Mutating a minibinder against a DUF4864 domain-containing protein

Target, a DUF4864 domain-containing protein from Alphaproteobacteria: MPSPRSLFLLFVLVFGQALPAAAQDNAPKADKSGIVKVIQGQLAAFQADRAADAFSYASPGIQAMFGTPDRFMEMVRGGYMPVYRPREVQFLDLVVEGGRLAQRVLLVGPDGLPVVAWYFMEKQADGAWRIDGVELRGSEDRTT

Starting binder: DIEKIFIFLFAEFVDLKKNGGDEEEIKKVKKLLKKYYKELKKKFPKSGHRFSFFEAMYKAVLSN

All structures and binding effects described here come from computation, and none has been measured in a laboratory.

Trial 1. The binder is mutated from H to D at position 49, in helix 3, and comes out far behind the starting design in the prediction. H49 hydrogen-bonds to the target's R100 and D132 and rests against F120. The variant has no reliable docked structure, but a likely cause is repulsion between the new carboxylate and D132. The starting design remains the running best.

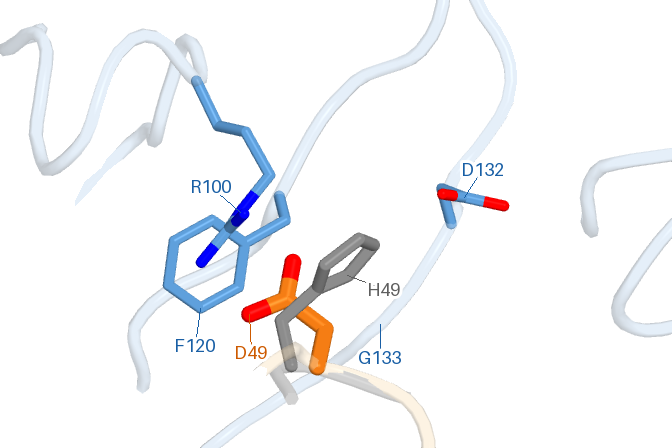
H to D at position 49, overlaid on the earlier design's pose near R100, F120 and D132, with the old side chain gray, the new one orange and target residues blue. These views use one predicted model apiece and draw its polar contacts as dashes; some don't hold up in repeat predictions, and the text doesn't count them.

Trial 2. M to F at position 57, also in helix 3, is predicted to bind much more weakly. The binder's M57 lies against the target's F66 and M75, and the variant cannot be placed with confidence. Both side chains are hydrophobic, so shape may be the problem: methionine can bend into a space that a rigid ring may not fit. M57 stays.

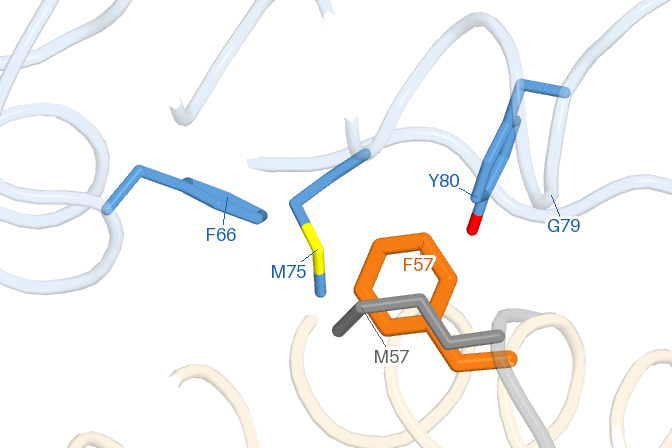
M to F at position 57, with target residues F66, M75, G79 and Y80.

Trial 3. Together, F to H at position 10 and F to H at position 53 give a far poorer predicted binder. In helix 1, the binder's F10 covers the target's M75 and G78, while F53 in helix 3 sits among the target's I62, F66, M75, Y80 and G133. No dependable pose emerges. Smaller, more polar rings probably suit these largely nonpolar surfaces poorly, though the loss cannot be assigned to either mutation alone. Neither is kept.

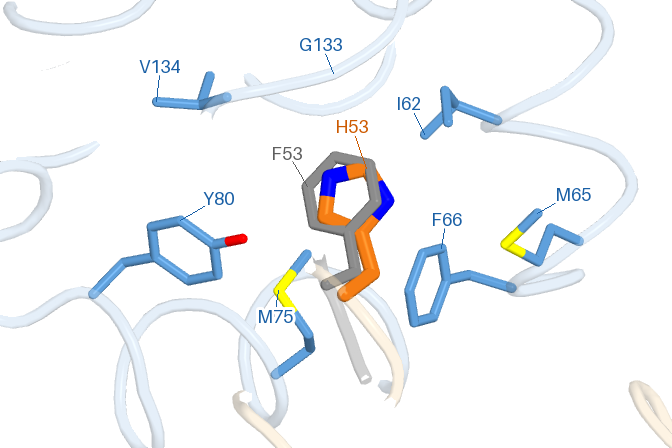
F to H at position 53, with target residues including I62, F66, M75 and Y80.

Trial 4. F to D at position 53 underperforms by a wide margin in silico. The binding mode becomes uncertain, so the new contacts are unknown. Aspartate would remove the ring that meets the target's I62, F66 and M75 and bring a charge into that hydrophobic pocket, where shedding water is presumably costly. The running best is unchanged.

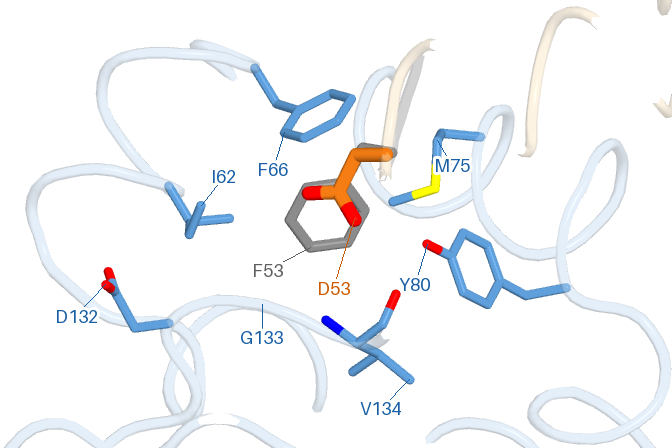
F to D at position 53, overlaid on the earlier design's pose near target residues I62, F66, M75 and Y80.

Trial 5. With A to N at position 56, in helix 3, the binder comes out about level with the running best. Its A56 touches the target's Y80. Asparagine keeps that contact, adds a hydrogen bond to Y80 and reaches G79. The additions bring no evident benefit, perhaps because a polar group gives up bonds to water in making them. A56 is retained.

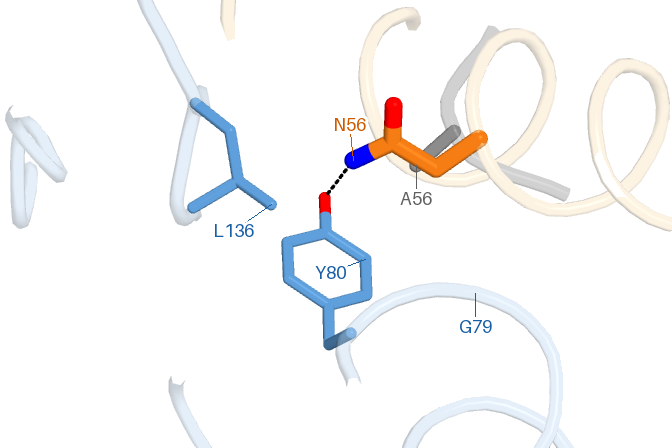
A to N at position 56, with target residues G79, Y80 and L136.

Trial 6. A to G at position 56 is predicted to bind more weakly. Glycine lacks the methyl group with which alanine meets the target's Y80, and it tends to destabilize helices. With no trustworthy pose, either explanation is an inference, although both fit the tolerance of asparagine here. The mutation is dropped.

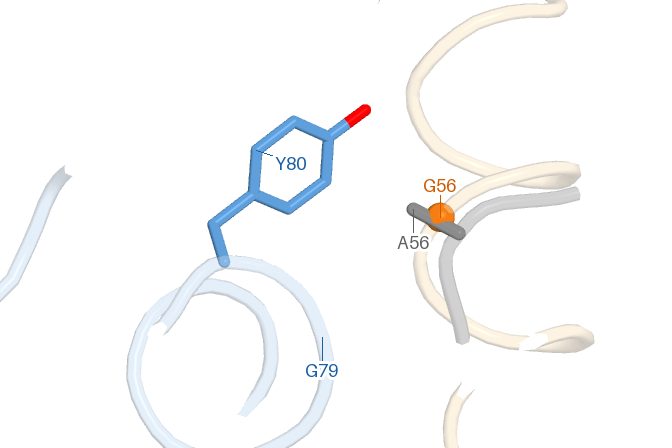
A to G at position 56, beside target residues G79 and Y80.

Trial 7. The pair of A to K at position 11 and H to R at position 49 comes out far behind in the prediction. The binder's A11, in helix 1, lies against the target's R71 and E74, and H49 bonds to R100 and D132. The variant finds no convincing placement. Each long, positive side chain would land near a target arginine, so repulsion or crowding is plausible, but the two mutations cannot be judged separately. Both are discarded.

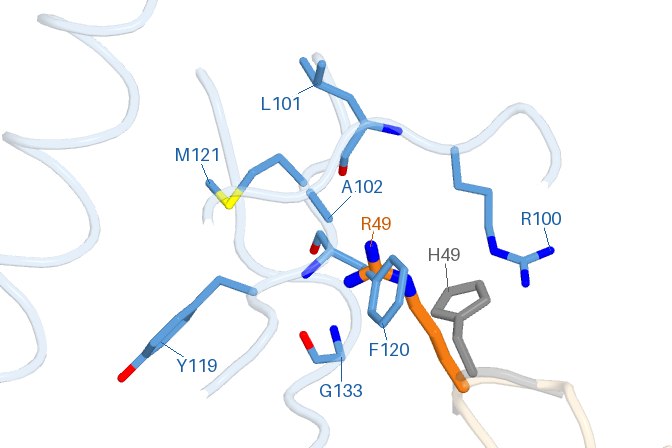
H to R at position 49, overlaid on the earlier design's pose near target residues including R100, F120 and G133.

Trial 8. F to W at position 53 is predicted to bind more tightly. Tryptophan keeps the phenylalanine's contacts with the target's I62, F66, M75, Y80 and G133, and extends to F72, I131, D132 and V134. It also hydrogen-bonds to the backbone of D132. The pocket appears to have room for a larger ring system, along with a partner for the indole NH. Elsewhere the binder's E3 gains contact with the target's M65, while A11 loses R71, and R50 loses G61 and M65. This variant becomes the running best.

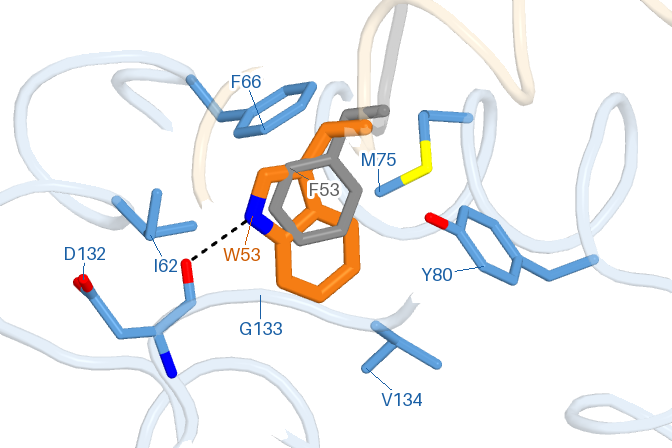
F to W at position 53, among target residues including I62, F66, M75, Y80 and D132.

Trial 9. H to S at position 49 leaves predicted binding about the same. Serine gives up the histidine's interactions with the target's R100 but still touches F120 and hydrogen-bonds to D132, and the binder's R50 regains contact with G61. Set beside the aspartate result, this suggests that a neutral hydrogen-bond partner for D132 suffices and the ring is dispensable. The running best keeps H49.

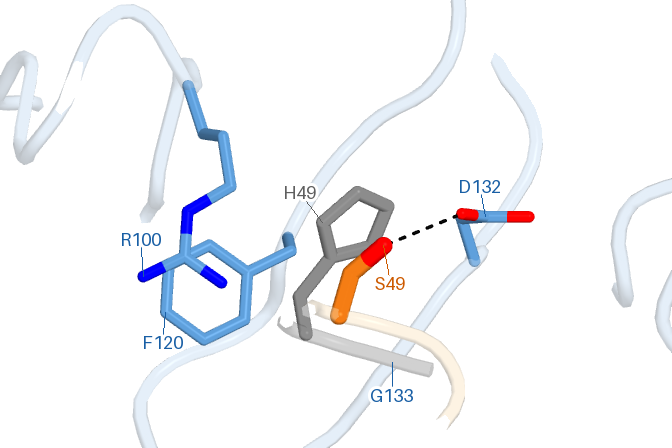
H to S at position 49, with target residues R100, F120, D132 and G133.

Trial 10. F to D at position 8, combined with S to A at position 63, outperforms the running best in silico. The binder's F8, in helix 1, only grazes the target's R71, whereas D8 forms a salt bridge with it, and the binder's A11 recovers its contact with R71 too. Position 63, in helix 3, makes no lasting contact as either residue. The salt bridge is the visible candidate for the gain, but alanine could also help by stabilizing its helix, and neither mutation is tested alone. Both are carried forward.

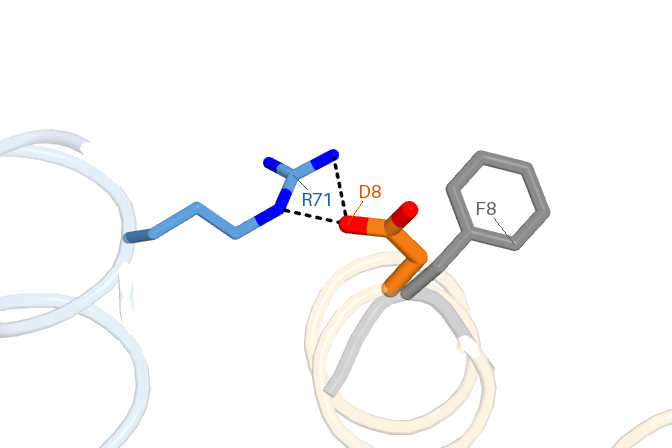
F to D at position 8, beside the target's R71.

Trial 11. K to R at position 59, in helix 3, makes no appreciable difference to predicted binding. Neither side chain holds a steady contact with the target in this design, and the charge is conserved, which is consistent with the flat result. The running best is left with K59.

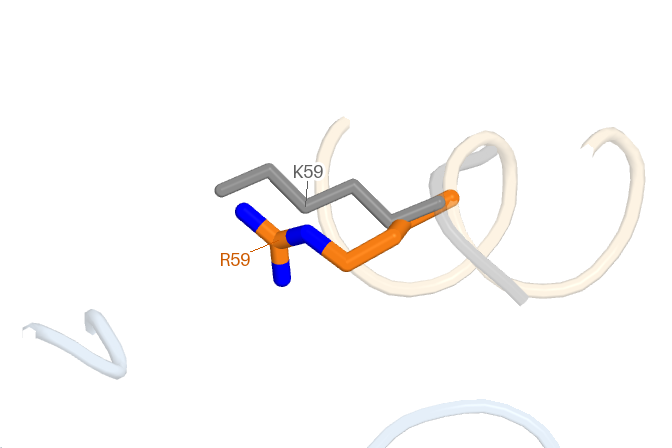
K to R at position 59, with no target residue near enough to be drawn.

Trial 12. R to H at position 50, in helix 3, yields a much poorer predicted binder. The binder's R50 lies along the target's I62 and forms salt bridges with E122 and D132. Histidine still meets I62, picks up M65 and hydrogen-bonds to D132, but the salt bridges are gone. This acidic pair seems to need the reach and positive charge of arginine, which the shorter, mostly neutral histidine cannot supply. R50 stays.

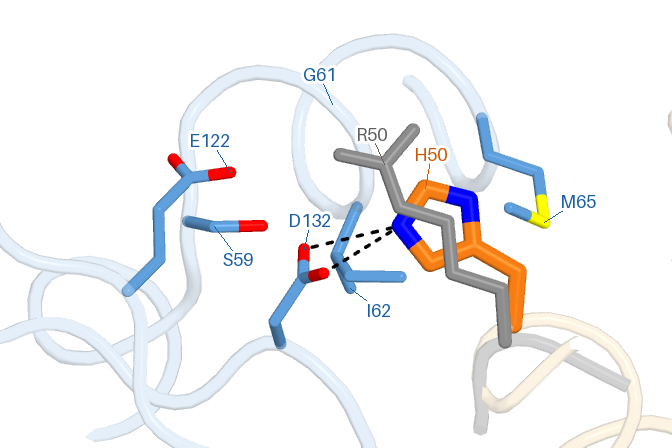
R to H at position 50, with target residues including I62, M65, E122 and D132.

Trial 13. H to S at position 49, now in the design carrying D8 and A63, again comes out about even in the prediction. Serine keeps the target's F120 and the hydrogen bond to D132 while losing R100 and G133, and the binder's S52 gains contact with V134. The repeat supports the idea that the bond to R100 contributes little. H49 remains in the running best.

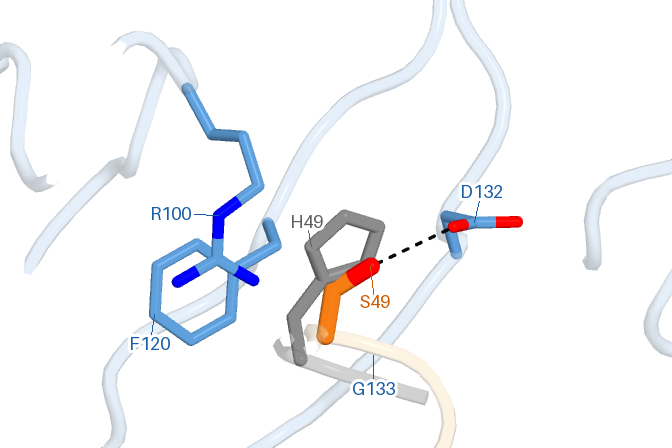
H to S at position 49, shown against the target's R100, F120, D132 and G133.

Trial 14. A to L at position 11 is predicted to bind far more tightly. In the running best, the binder's A11 touches only the target's R71, while leucine spans R71, E74 and M75. It probably fills a gap against the target helix, covering the methionine and the nonpolar stems of the two charged residues. Charged neighbors, it seems, can still offer a hydrophobic surface. The L11 variant is the new running best.

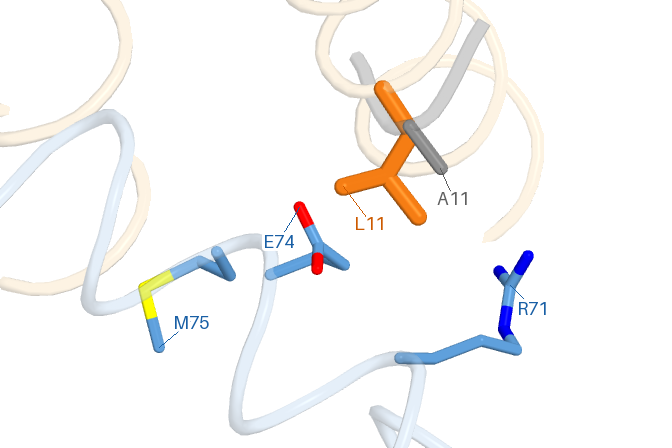
A to L at position 11, with target residues R71, E74 and M75.

Trial 15. Three mutations, G to D at position 48, E to K at position 55 and K to R at position 59, together come out ahead in the prediction. Position 48, in a binder loop, has no stable target contact before or after. In helix 3, E55 sits near the like charge of the target's E135, and K55 turns that into a salt bridge. Where K59 just brushes the target's L136, R59 hydrogen-bonds to its backbone and lies against E140, forming a salt bridge. Better charge matching is a reasonable explanation, but no single mutation can take the credit, especially as R59 alone was neutral in an earlier design. All three join the running best.

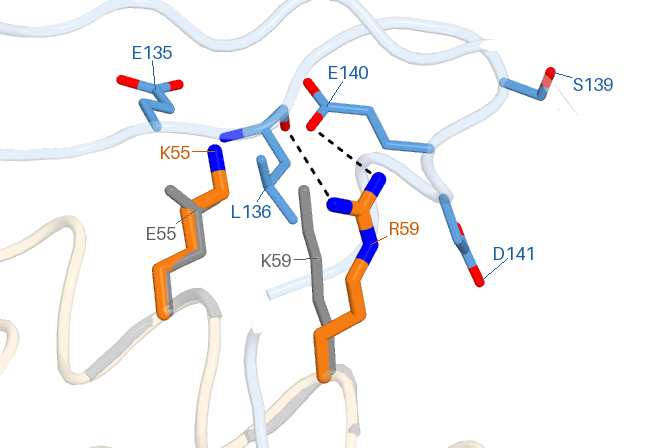
K to R at position 59 and E to K at position 55, with target residues including E135, L136 and E140.

Trial 16. L to Q at position 11 underperforms heavily in silico. The binder's L11 meets the target's R71, E74 and M75, but glutamine retains only E74, and the binder's R59 also loses its packing against E140. Since the two side chains are similar in size, the result suggests that leucine's advantage over alanine depends on nonpolar character as well as bulk. L11 is kept.

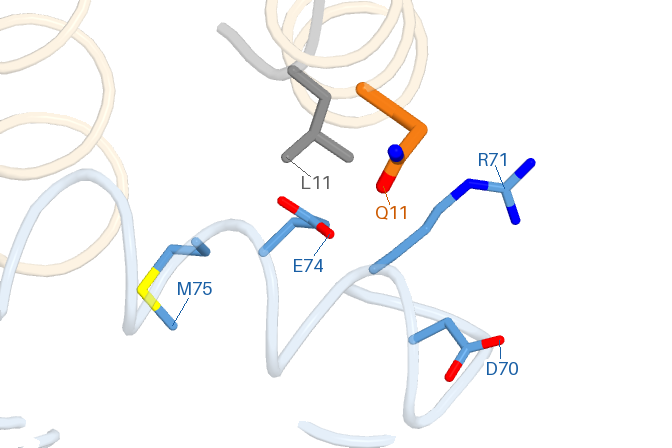
L to Q at position 11, with target residues D70, R71, E74 and M75.

The overall best is the design from trial 15, a far better predicted binder than the start, with a confidently modelled interface. It differs from the start at D8, L11, D48, W53, K55, R59 and A63.

Final binder: DIEKIFIDLFLEFVDLKKNGGDEEEIKKVKKLLKKYYKELKKKFPKSDHRFSWFKAMYRAVLAN

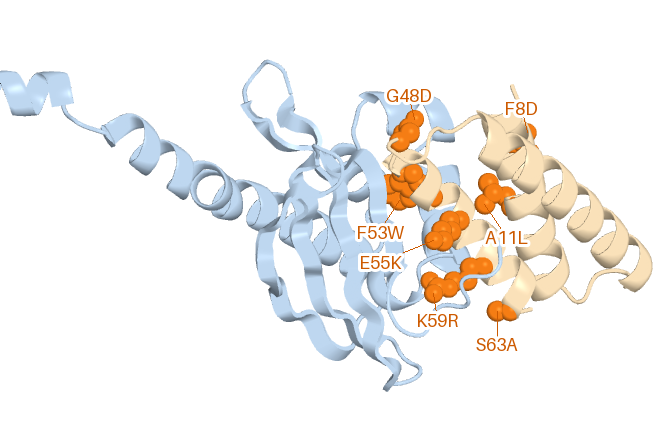
The whole final complex, with the target pale blue, the binder pale orange and the side chains that differ from the start as orange spheres.

Against this target, the predictions favor a hydrophobic center with complementary charges around it. Binder position 53 does best with tryptophan, which fills the pocket around the target's I62, F66, M75 and Y80 and bonds to the D132 backbone. Position 11 favors leucine against the target's R71, E74 and M75, and position 57 prefers flexible methionine to phenylalanine. The binder's I7, F10 and F54 extend the nonpolar surface and S52 hydrogen-bonds to the target's Y80 and V134, though none of these is tested individually.

Among the charges, the strongest case is for arginine at binder position 50, facing the target's E122 and D132. Aspartate at 8 opposite R71, lysine at 55 opposite E135 and arginine at 59 opposite E140 are favored too, but only within groups of mutations. Position 49 accepts histidine or serine, and position 56 accepts alanine or asparagine. The predictions argue against aspartate at 49 or 53, glutamine at 11, histidine at 50, glycine at 56 and phenylalanine at 57, and against pairing histidines at 10 and 53 or lysine at 11 with arginine at 49.